# A nanobody against a DUF2846 domain-containing protein

The target was a DUF2846 domain-containing protein from Azonexaceae, possibly one domain of it, and the binder was a 126-residue nanobody.

Target sequence: MRSLLVAAAVLTVTGCANVPMGDPARSAEIKKFEPKSELAQIYVCRNSRTMGMGIRPDVELDGKQVAIIPRSTYLYQEVKPGTHTLVVKTLEHDSKMPFTIAAGEQKFFQTWISLGVLSGWGIIDEIDPKAGKECVTAGELLETAQR

Starting design: QVQLVESGGGLVQAGGSLRLSCAASGNISGAYTRGWYRQTPGSQRELVATIGYLGPGGAGNTNYVDSVKGRFTISGDNAKNTVYLQMSSLKPEDTAVYYCNLILLNLRSNRLYEYWGQGTQVTVSS

The predicted pose of the binder on its target:
């Protein structure tokens, strides 16, 4: 009974206060930024700015949802080398970020909320690794959807 | 302190073209995104296009409102600290004051600083 309730709560958290968060011990390992020789690593980070703080974009990688990203959080994904597409989705806009990444390479992306027409737009940009590592280090790891 | 100055607005006939420029001055350091917004009287300022900054030689990711896709192009000249909006196939509904925006992330403080230009009028006559 207790394990079913814990599992259901973890799997179904979708509210403003209840976005699934990743394991802090895993976050500490990820924040070492150690390269992996056969895979590529991506980080998507949202800083602590309060503008648009009630807007929580969906993040998709190659057409599959990986997380909902509130402020002061990051997500981490290992991908095959090659071409991929990140999409940050909000009510009235999808911000698409195609990128190419090599084996052993790490890429960093920042997402933020811009003014839109009726609501804020989630925007995604690639940023340099120094800025990306600083954002990730200050953020909390999101639990990402498994395939 | 960053200052933004727009230029290139004016009166143009429908179907015509204009190129807006936004020159940034002052100390710019950190990661930043540039954008063009527009506003008509009685309406909220709305996003037109954004372009990110990926270092001195990098091209930034772009975003456009649907109503301008295929007609407007945002670009940057990082050596001149200038962002452009090339507007083509202009329509009367593009008539607005156009504002340049720069958002600068200070990663030490985890703060965004947002700067706006004074605006430049674009009027498209039928």
């Amino acid at each position: 009974m207790r394990s079913l309730l814990v599992a259901a709560a973890v799997l179904t958290v979708t509210g403003c206060a209840n976005v699934p968060m990743g394991d802090p011990a895993r976050s500490a390992e990820i924040k070492k930024f150690e390269p992996k020789s056969e895979l590529a690593q991506i980080y998507v980070c949202r800083n602590s700015r309060t503008m648009g703080m009630g807007i929580r974009p969906d993040v998709e990688l190659d057409g599959k949802q990986v997380a909902i990203i509130p402020r002061s959080t990051y997500l981490y994904q290992e991908v095959k080398p090659g071409t991929h597409t990140l999409v940050v989705k909000t009510l009235e806009h999808d911000s698409k970020m195609p990128f190419t990444i090599a084996a052993g390479e790490q890429k960093f992306f920042q997402t933020w909320i811009s003014l839109g027409v009726l609501s804020g737009w989630g925007i995604i940009d690639e940023i340099d690794p120094k800025a990306g590592k600083e954002c990730v280090t200050a953020g909390e790891l999101l639990e990402t959807a498994q395939r | 302190q960053v200052q933004l100055v727009e230029s290139g607005g004016g009166l143009v006939q429908a179907g015509g073209s204009l190129r807006l420029s936004c020159a940034a001055s002052g100390n710019i350091s950190g990661a930043y995104t540039r954008g063009w917004y527009r506003q008509t009287p009685g309406s909220q300022r709305e996003l037109v296009a954004t372009i990110g900054y990926l270092g001195p030689g990098g091209a930034g990711n772009t975003n456009y409102v649907d109503s301008v896709k295929g007609r407007f192009t945002i670009s940057g000249d990082n050596a001149k600290n200038t962002v452009y909006l090339q507007m083509s196939s202009l329509k009367p509904e593009d008539t607005a004051v156009y504002y340049c925006n720069l958002i600068l992330l200070n990663l030490r403080s985890n703060r965004l600083y947002e700067y706006w230009g004074q605006g430049t009028q674009v009027t498209v006559s039928s």

Residues are numbered sequentially along each chain, not by an antibody scheme. All structures and binding effects described here were computed, and none was measured in a laboratory.

The starting design engaged the target through all three CDRs and its framework. Framework residues Tyr37, Leu47, Asn61, Asn63 and Val65 lay against target strands and an adjoining loop. CDR1 met target Trp112, Asp125 and Ile127, CDR2 met Glu126 and Ile127, and CDR3 reached Arg49, Trp112 and Ala131.

Each candidate was made from, and compared with, the best design so far, called the reference.

## The CDR1 contact with target Asp125

The first candidate carried T33N. Binder Thr33 had rested against target Trp112 and hydrogen-bonded to Asp125. Predicted affinity rose, and this became the reference. Asn33 kept both interactions, while neighbouring Tyr32 gained contact with target Gln110. The amide may have reached Asp125 with a geometry that let CDR1 settle better.

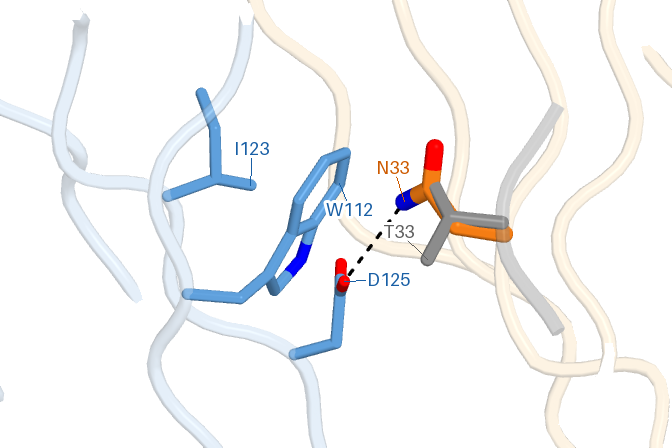
Close-up of T33N with target Trp112, Ile123 and Asp125, showing the old side chain in gray, the new in orange and target residues in blue. Each close-up shows one of several predicted models, with close polar atoms joined by dashes; some don't hold up in repeat predictions, and the text doesn't count them.

N33T/R111A restored the threonine and shortened CDR3 Arg111, which had no persistent target contact. The pair was computed to be strongly unfavorable and was dropped. No reliable binding pose emerged. Since threonine had been tolerated in the starting design, losing Arg111 probably contributed, though its contacts did not explain why.

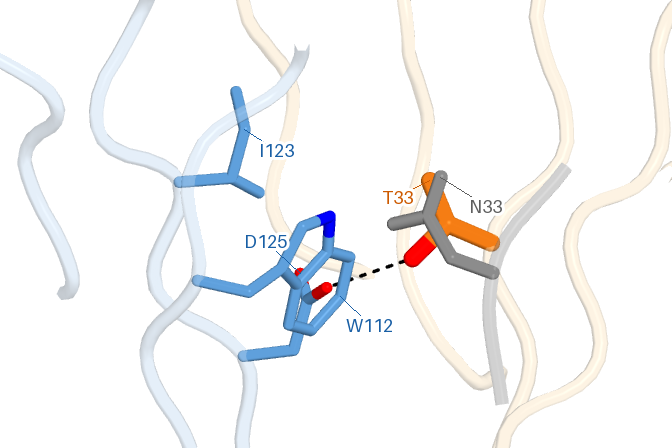
Close-up of N33T with target Trp112, Ile123 and Asp125.

## CDR3 along target Arg49, Trp112 and the helix

L105A/L107Q/L112S replaced three binder leucines. Leu105 had grazed target Asn47 and Gln110, Leu107 had lain against Lys130 and Ala131, and Leu112 against Arg49. The combination was predicted to boost binding and became the reference. Ala105 made no lasting contact, Gln107 met target Glu134 and Cys135, and Ser112 stayed beside Arg49. Binder Asn110 also gained contact with target Ser48. Smaller or more polar side chains plausibly suited this largely polar surface, but no single substitution could be credited.

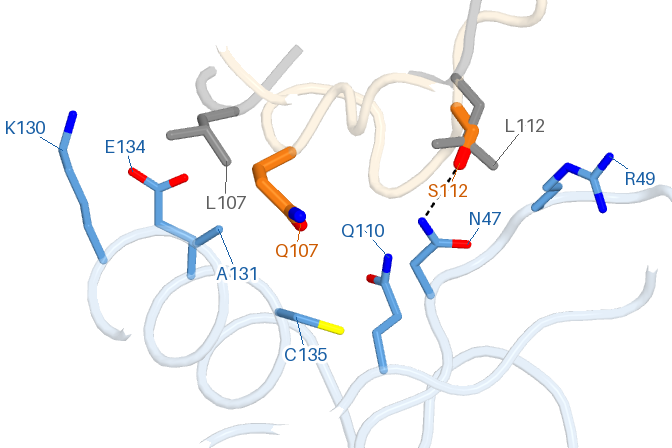
Close-up of L107Q/L112S with target Asn47, Arg49, Gln110, Lys130, Ala131, Glu134 and Cys135.

Next came I103L/E114R, where binder Ile103 had touched target Trp112 and Glu114 had formed a salt bridge with Arg49. Predicted affinity fell sharply, and the reference stood. Leu103 still reached Trp112, but Arg114 only brushed that ring and the salt bridge was gone. Binder Tyr32 lost target Gln110, and Leu47 lost its contacts with Gly116. Placing a positive charge near Arg49 was the likely problem, although the leucine was not tested alone.

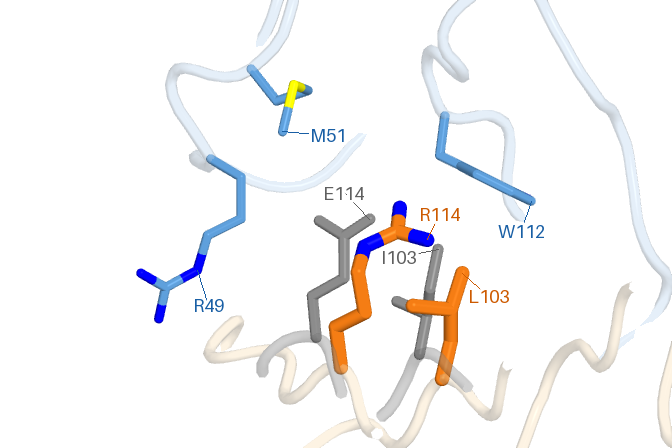
Close-up of I103L/E114R with target Arg49, Met51 and Trp112.

I103V/E114D shortened the same partners of target Trp112 and Arg49 by one carbon each. This pair was computed to be favorable and was carried forward. Val103 kept the ring contact and Asp114 kept the salt bridge. Binder Asn33 now also nestled against target Asp125, and Asn110 reached Ala138. Shorter side chains with the same chemistry may have let the surfaces sit closer.

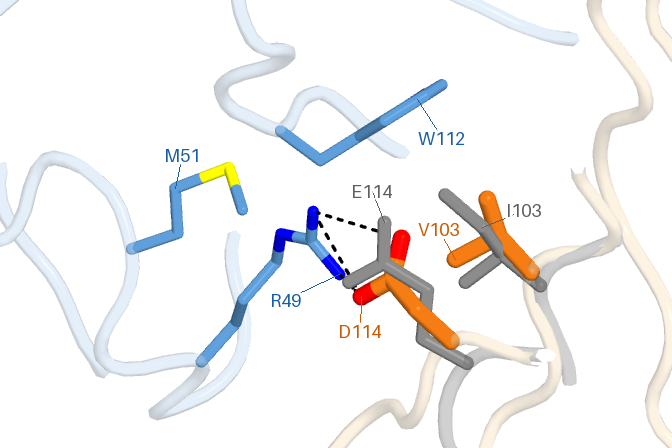
Close-up of I103V/E114D with target Arg49, Met51 and Trp112.

V103F put an aromatic ring where the valine had met target Trp112. It was predicted to diminish binding greatly and was not kept. Phe103 touched both Trp112 and Arg49, but contacts disappeared between binder Tyr32 and target Gln110, Asn33 and Asp125, and Arg45 and Leu115. The ring probably acted as a wedge in a space suited to something smaller.

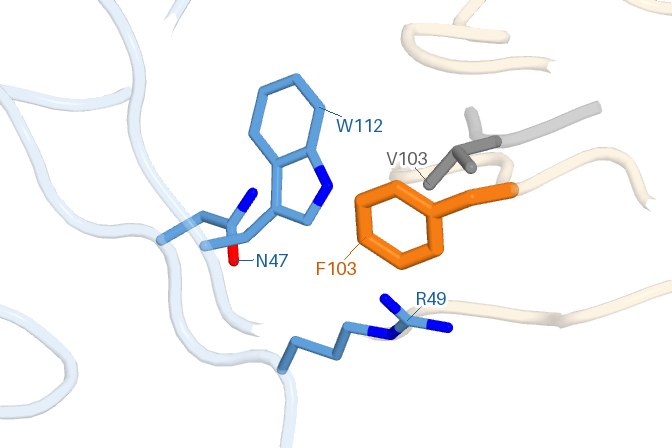
Close-up of V103F with target Asn47, Arg49 and Trp112.

## CDR1 and the CDR3 tip

N33S/N110Y/S112G altered both loops. Binder Asn33 had engaged target Trp112 and Asp125, and Ser112 had lightly touched Asn47 and Arg49. Asn110 had contacted Asn47 and Ala138, with its backbone hydrogen-bonded to Ser48. Predicted affinity dropped steeply, leaving the reference in place. Ser33 no longer reached Asp125, Tyr110 retained only a backbone hydrogen bond to Ser48, and Gly112 just skimmed Arg49. Binder Gln107 also lost target Ala131 and Glu134. Both loops seemed less well anchored, with no one substitution clearly responsible.

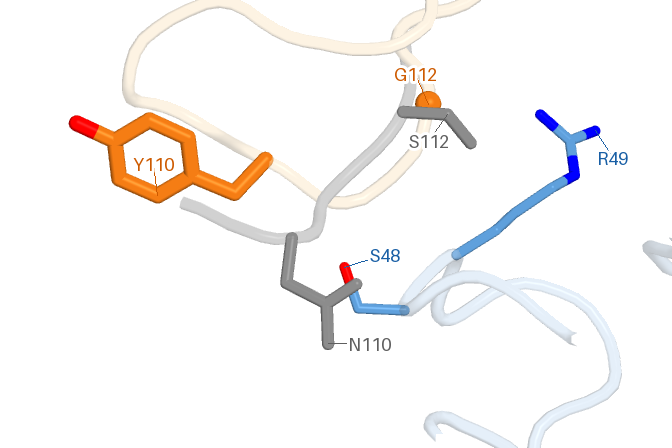
Close-up of N110Y/S112G with target Ser48 and Arg49, the old binder laid onto the new pose.

N33D/S109L/N110R changed the same two asparagines, which faced target Asp125 and Ser48, along with Ser109, which had no regular partner. The set was computed to be unfavorable and was discarded. Asp33 hydrogen-bonded to target Trp112 but left Asp125, and Leu109 found no partner. Arg110 kept a backbone hydrogen bond to Ser48 and bonded to the backbone of Ala138. Other contacts were gained and lost, with binder Val103 leaving target Trp112. Repulsion between Asp33 and Asp125 may have outweighed the gains.

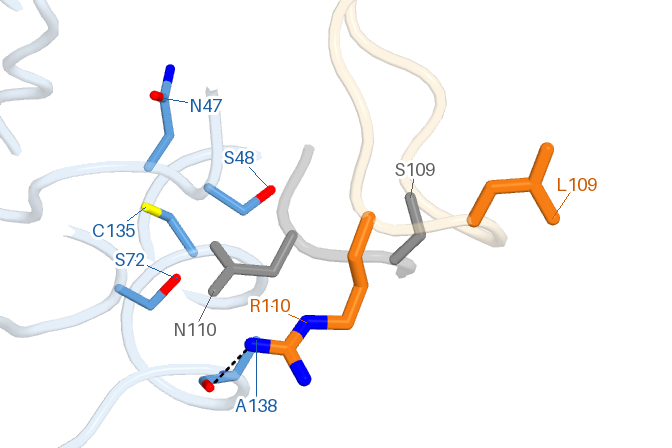
Close-up of S109L/N110R with target Asn47, Ser48, Ser72, Cys135 and Ala138.

In Y32D/R111K, binder Tyr32 had lain against target Gln110 and Trp112, while Arg111 had grazed Asn47 and Ser48. A large fall in predicted affinity ruled the candidate out. Asp32 hydrogen-bonded to Gln110 but lost Trp112, and Lys111 made no consistent contact. Binder Asn33 also parted from target Asp125, suggesting that the tyrosine ring had helped position its neighbour.

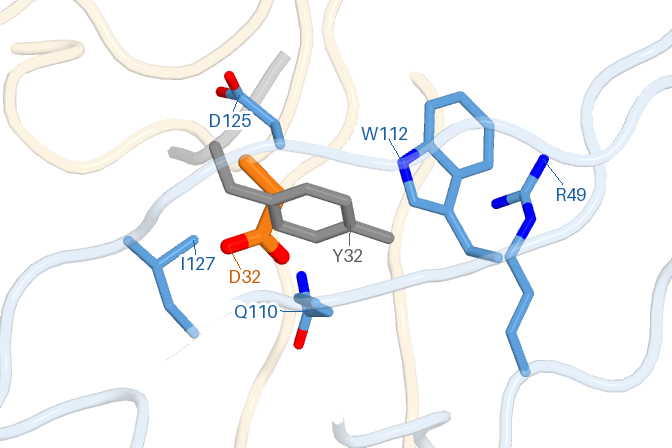
Close-up of Y32D with target Arg49, Gln110, Trp112, Asp125 and Ile127.

## CDR2 and the neighbouring loops

G52V added a branched side chain to CDR2 where glycine had made only slight contact with target Asp125. It was computed to be highly unfavorable and was rejected. The complex had no dependable pose. Glycine may have been needed to leave room or to permit a particular backbone conformation.

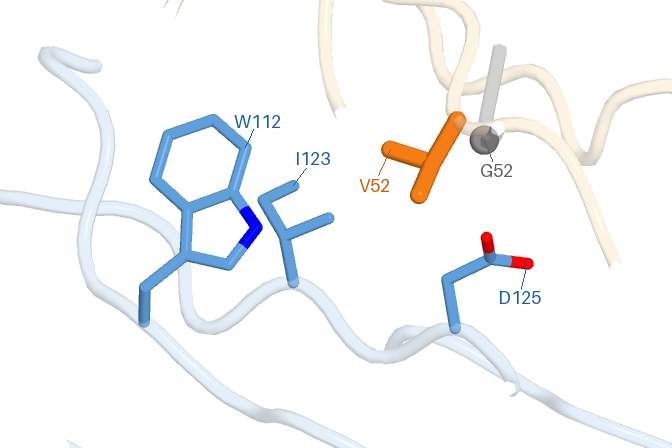
Close-up of G52V with target Trp112, Ile123 and Asp125.

N33K placed a long, positive side chain where the asparagine had touched target Trp112 and hydrogen-bonded to Asp125. Predicted affinity fell heavily, so Asn33 stayed. The pose shifted, Lys33 found no stable partner, and binder Tyr32 and Arg45 lost their target contacts. Although its charge complemented Asp125, lysine was probably too long for the site.

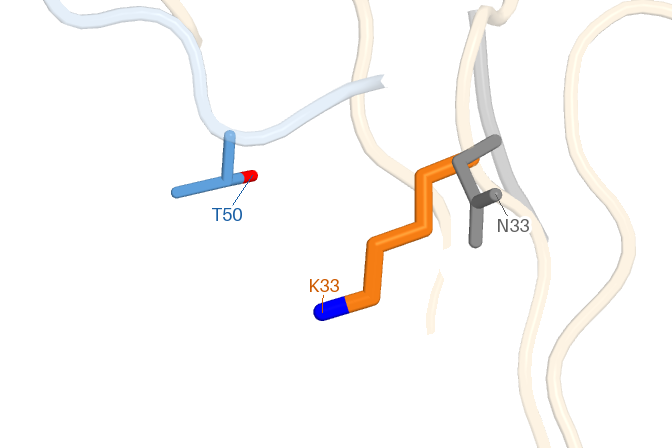
Close-up of N33K with target Thr50, the old binder laid onto the new pose.

Y32R replaced the ring that had rested on target Gln110 and Trp112. This was predicted to diminish binding markedly and was set aside. Arg32 contacted and hydrogen-bonded to Gln110 but did not reach Trp112. Binder Asn33 lost target Asp125, and Leu54 lost Glu126. As with aspartate here, polar bonding to Gln110 apparently could not replace the aromatic contact.

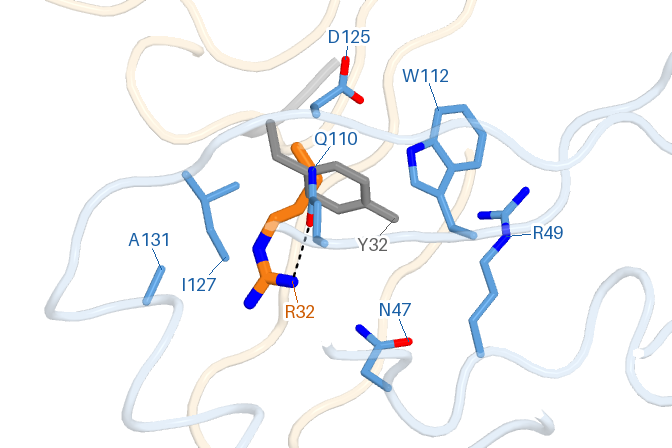
Close-up of Y32R with target Asn47, Arg49, Gln110, Trp112, Asp125, Ile127 and Ala131.

Y32P/G52L/D114P changed the binder's contact with target Gln110 and Trp112, its glycine beside Asp125 and its salt bridge to Arg49. The trio was computed to be severely unfavorable, and the reference was retained. No credible pose was found. Lost interactions, crowding at position 52 and backbone restriction by the prolines could each have contributed.

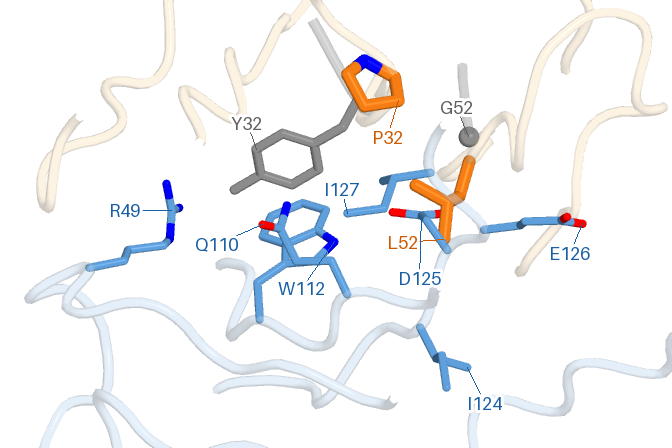
Close-up of Y32P/G52L with target Arg49, Gln110, Trp112, Ile124, Asp125, Glu126 and Ile127, the variant laid onto the earlier design's pose.

G52R introduced a positive charge where the glycine had skimmed target Asp125. Predicted affinity declined sharply, and the glycine was kept. Arg52 formed a salt bridge with Asp125 and touched Trp112 and Ile123. However, binder Asn33 lost Asp125, and Tyr37 lost its hydrogen bond to target Ser114. The arginine appeared to displace existing interactions, consistent with there being little room at this position.

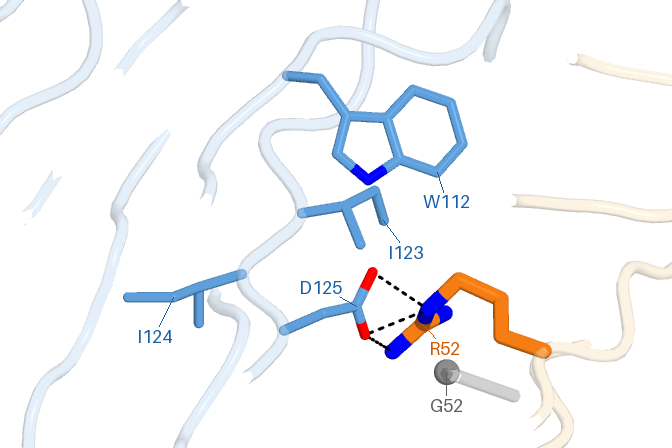
Close-up of G52R with target Trp112, Ile123, Ile124 and Asp125.

L54H/R111N changed binder Leu54, which had lain along target Glu126, Ile127 and Asp128, and Arg111, which had brushed Asn47 and Ser48. Predicted affinity was essentially unchanged, and the reference remained. His54 kept only Glu126, while Asn111 formed hydrogen bonds involving the backbone with Asn47 and Arg49. Binder Asn110 gained a hydrogen bond to target Ser48, and Gln107 lost Ala131. The new polar bonds may have offset the reduced packing.

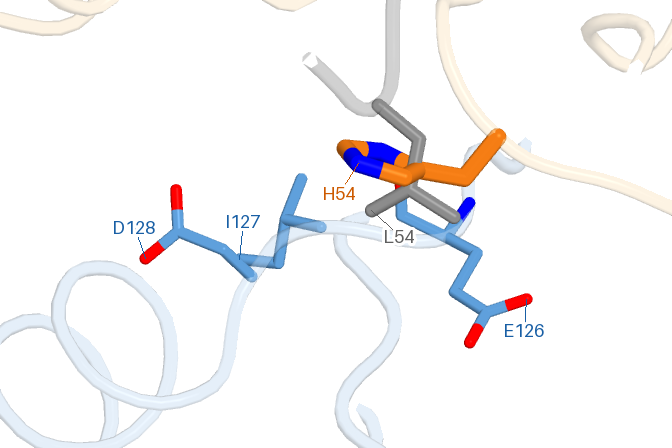
Close-up of L54H with target Glu126, Ile127 and Asp128.

## What the target wants from a binder

The best design carried T33N/I103V/L105A/L107Q/L112S/E114D. Its predicted affinity was far above that of the start, and its interface was modelled with confidence.

Final design: QVQLVESGGGLVQAGGSLRLSCAASGNISGAYNRGWYRQTPGSQRELVATIGYLGPGGAGNTNYVDSVKGRFTISGDNAKNTVYLQMSSLKPEDTAVYYCNLVLANQRSNRSYDYWGQGTQVTVSS

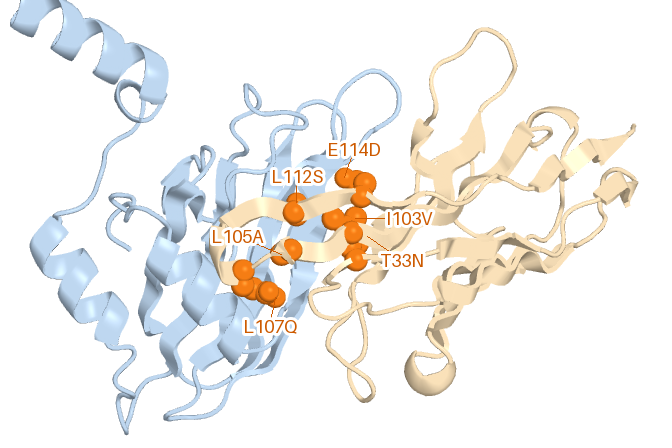
The whole final complex, with the target in pale blue, the binder in pale orange and side chains that differ from the start as orange spheres.

The predictions favored a close fit around target Trp112 and Asp125. On the binder, that meant aromatic Tyr32 against Gln110 and Trp112, the neutral amide of Asn33 bonded to Asp125, a small branched residue such as Val103, and glycine at position 52.

In CDR3, they favored an acid at position 114 opposite target Arg49, with Asp114 and Val103 succeeding as a pair. Ala105, Gln107 and Ser112 were preferred to leucines as a group, and Asn110 held the loop against target Ser48. Positions 54 and 111 tolerated joint replacement.

The framework contacts were never tested by substitution. Binder Tyr37, Arg45, Leu47, Val65 and Trp116 covered the target from Ser114 to Gly116 and at Trp121, while Asn61 and Asn63 hydrogen-bonded to its strands.

The predictions argued against bulk at binder positions 52 and 103, charge at 32 or 33, and a positive residue at 114. A new hydrogen bond or salt bridge did not improve predicted binding when it cost the link between binder Asn33 and target Asp125.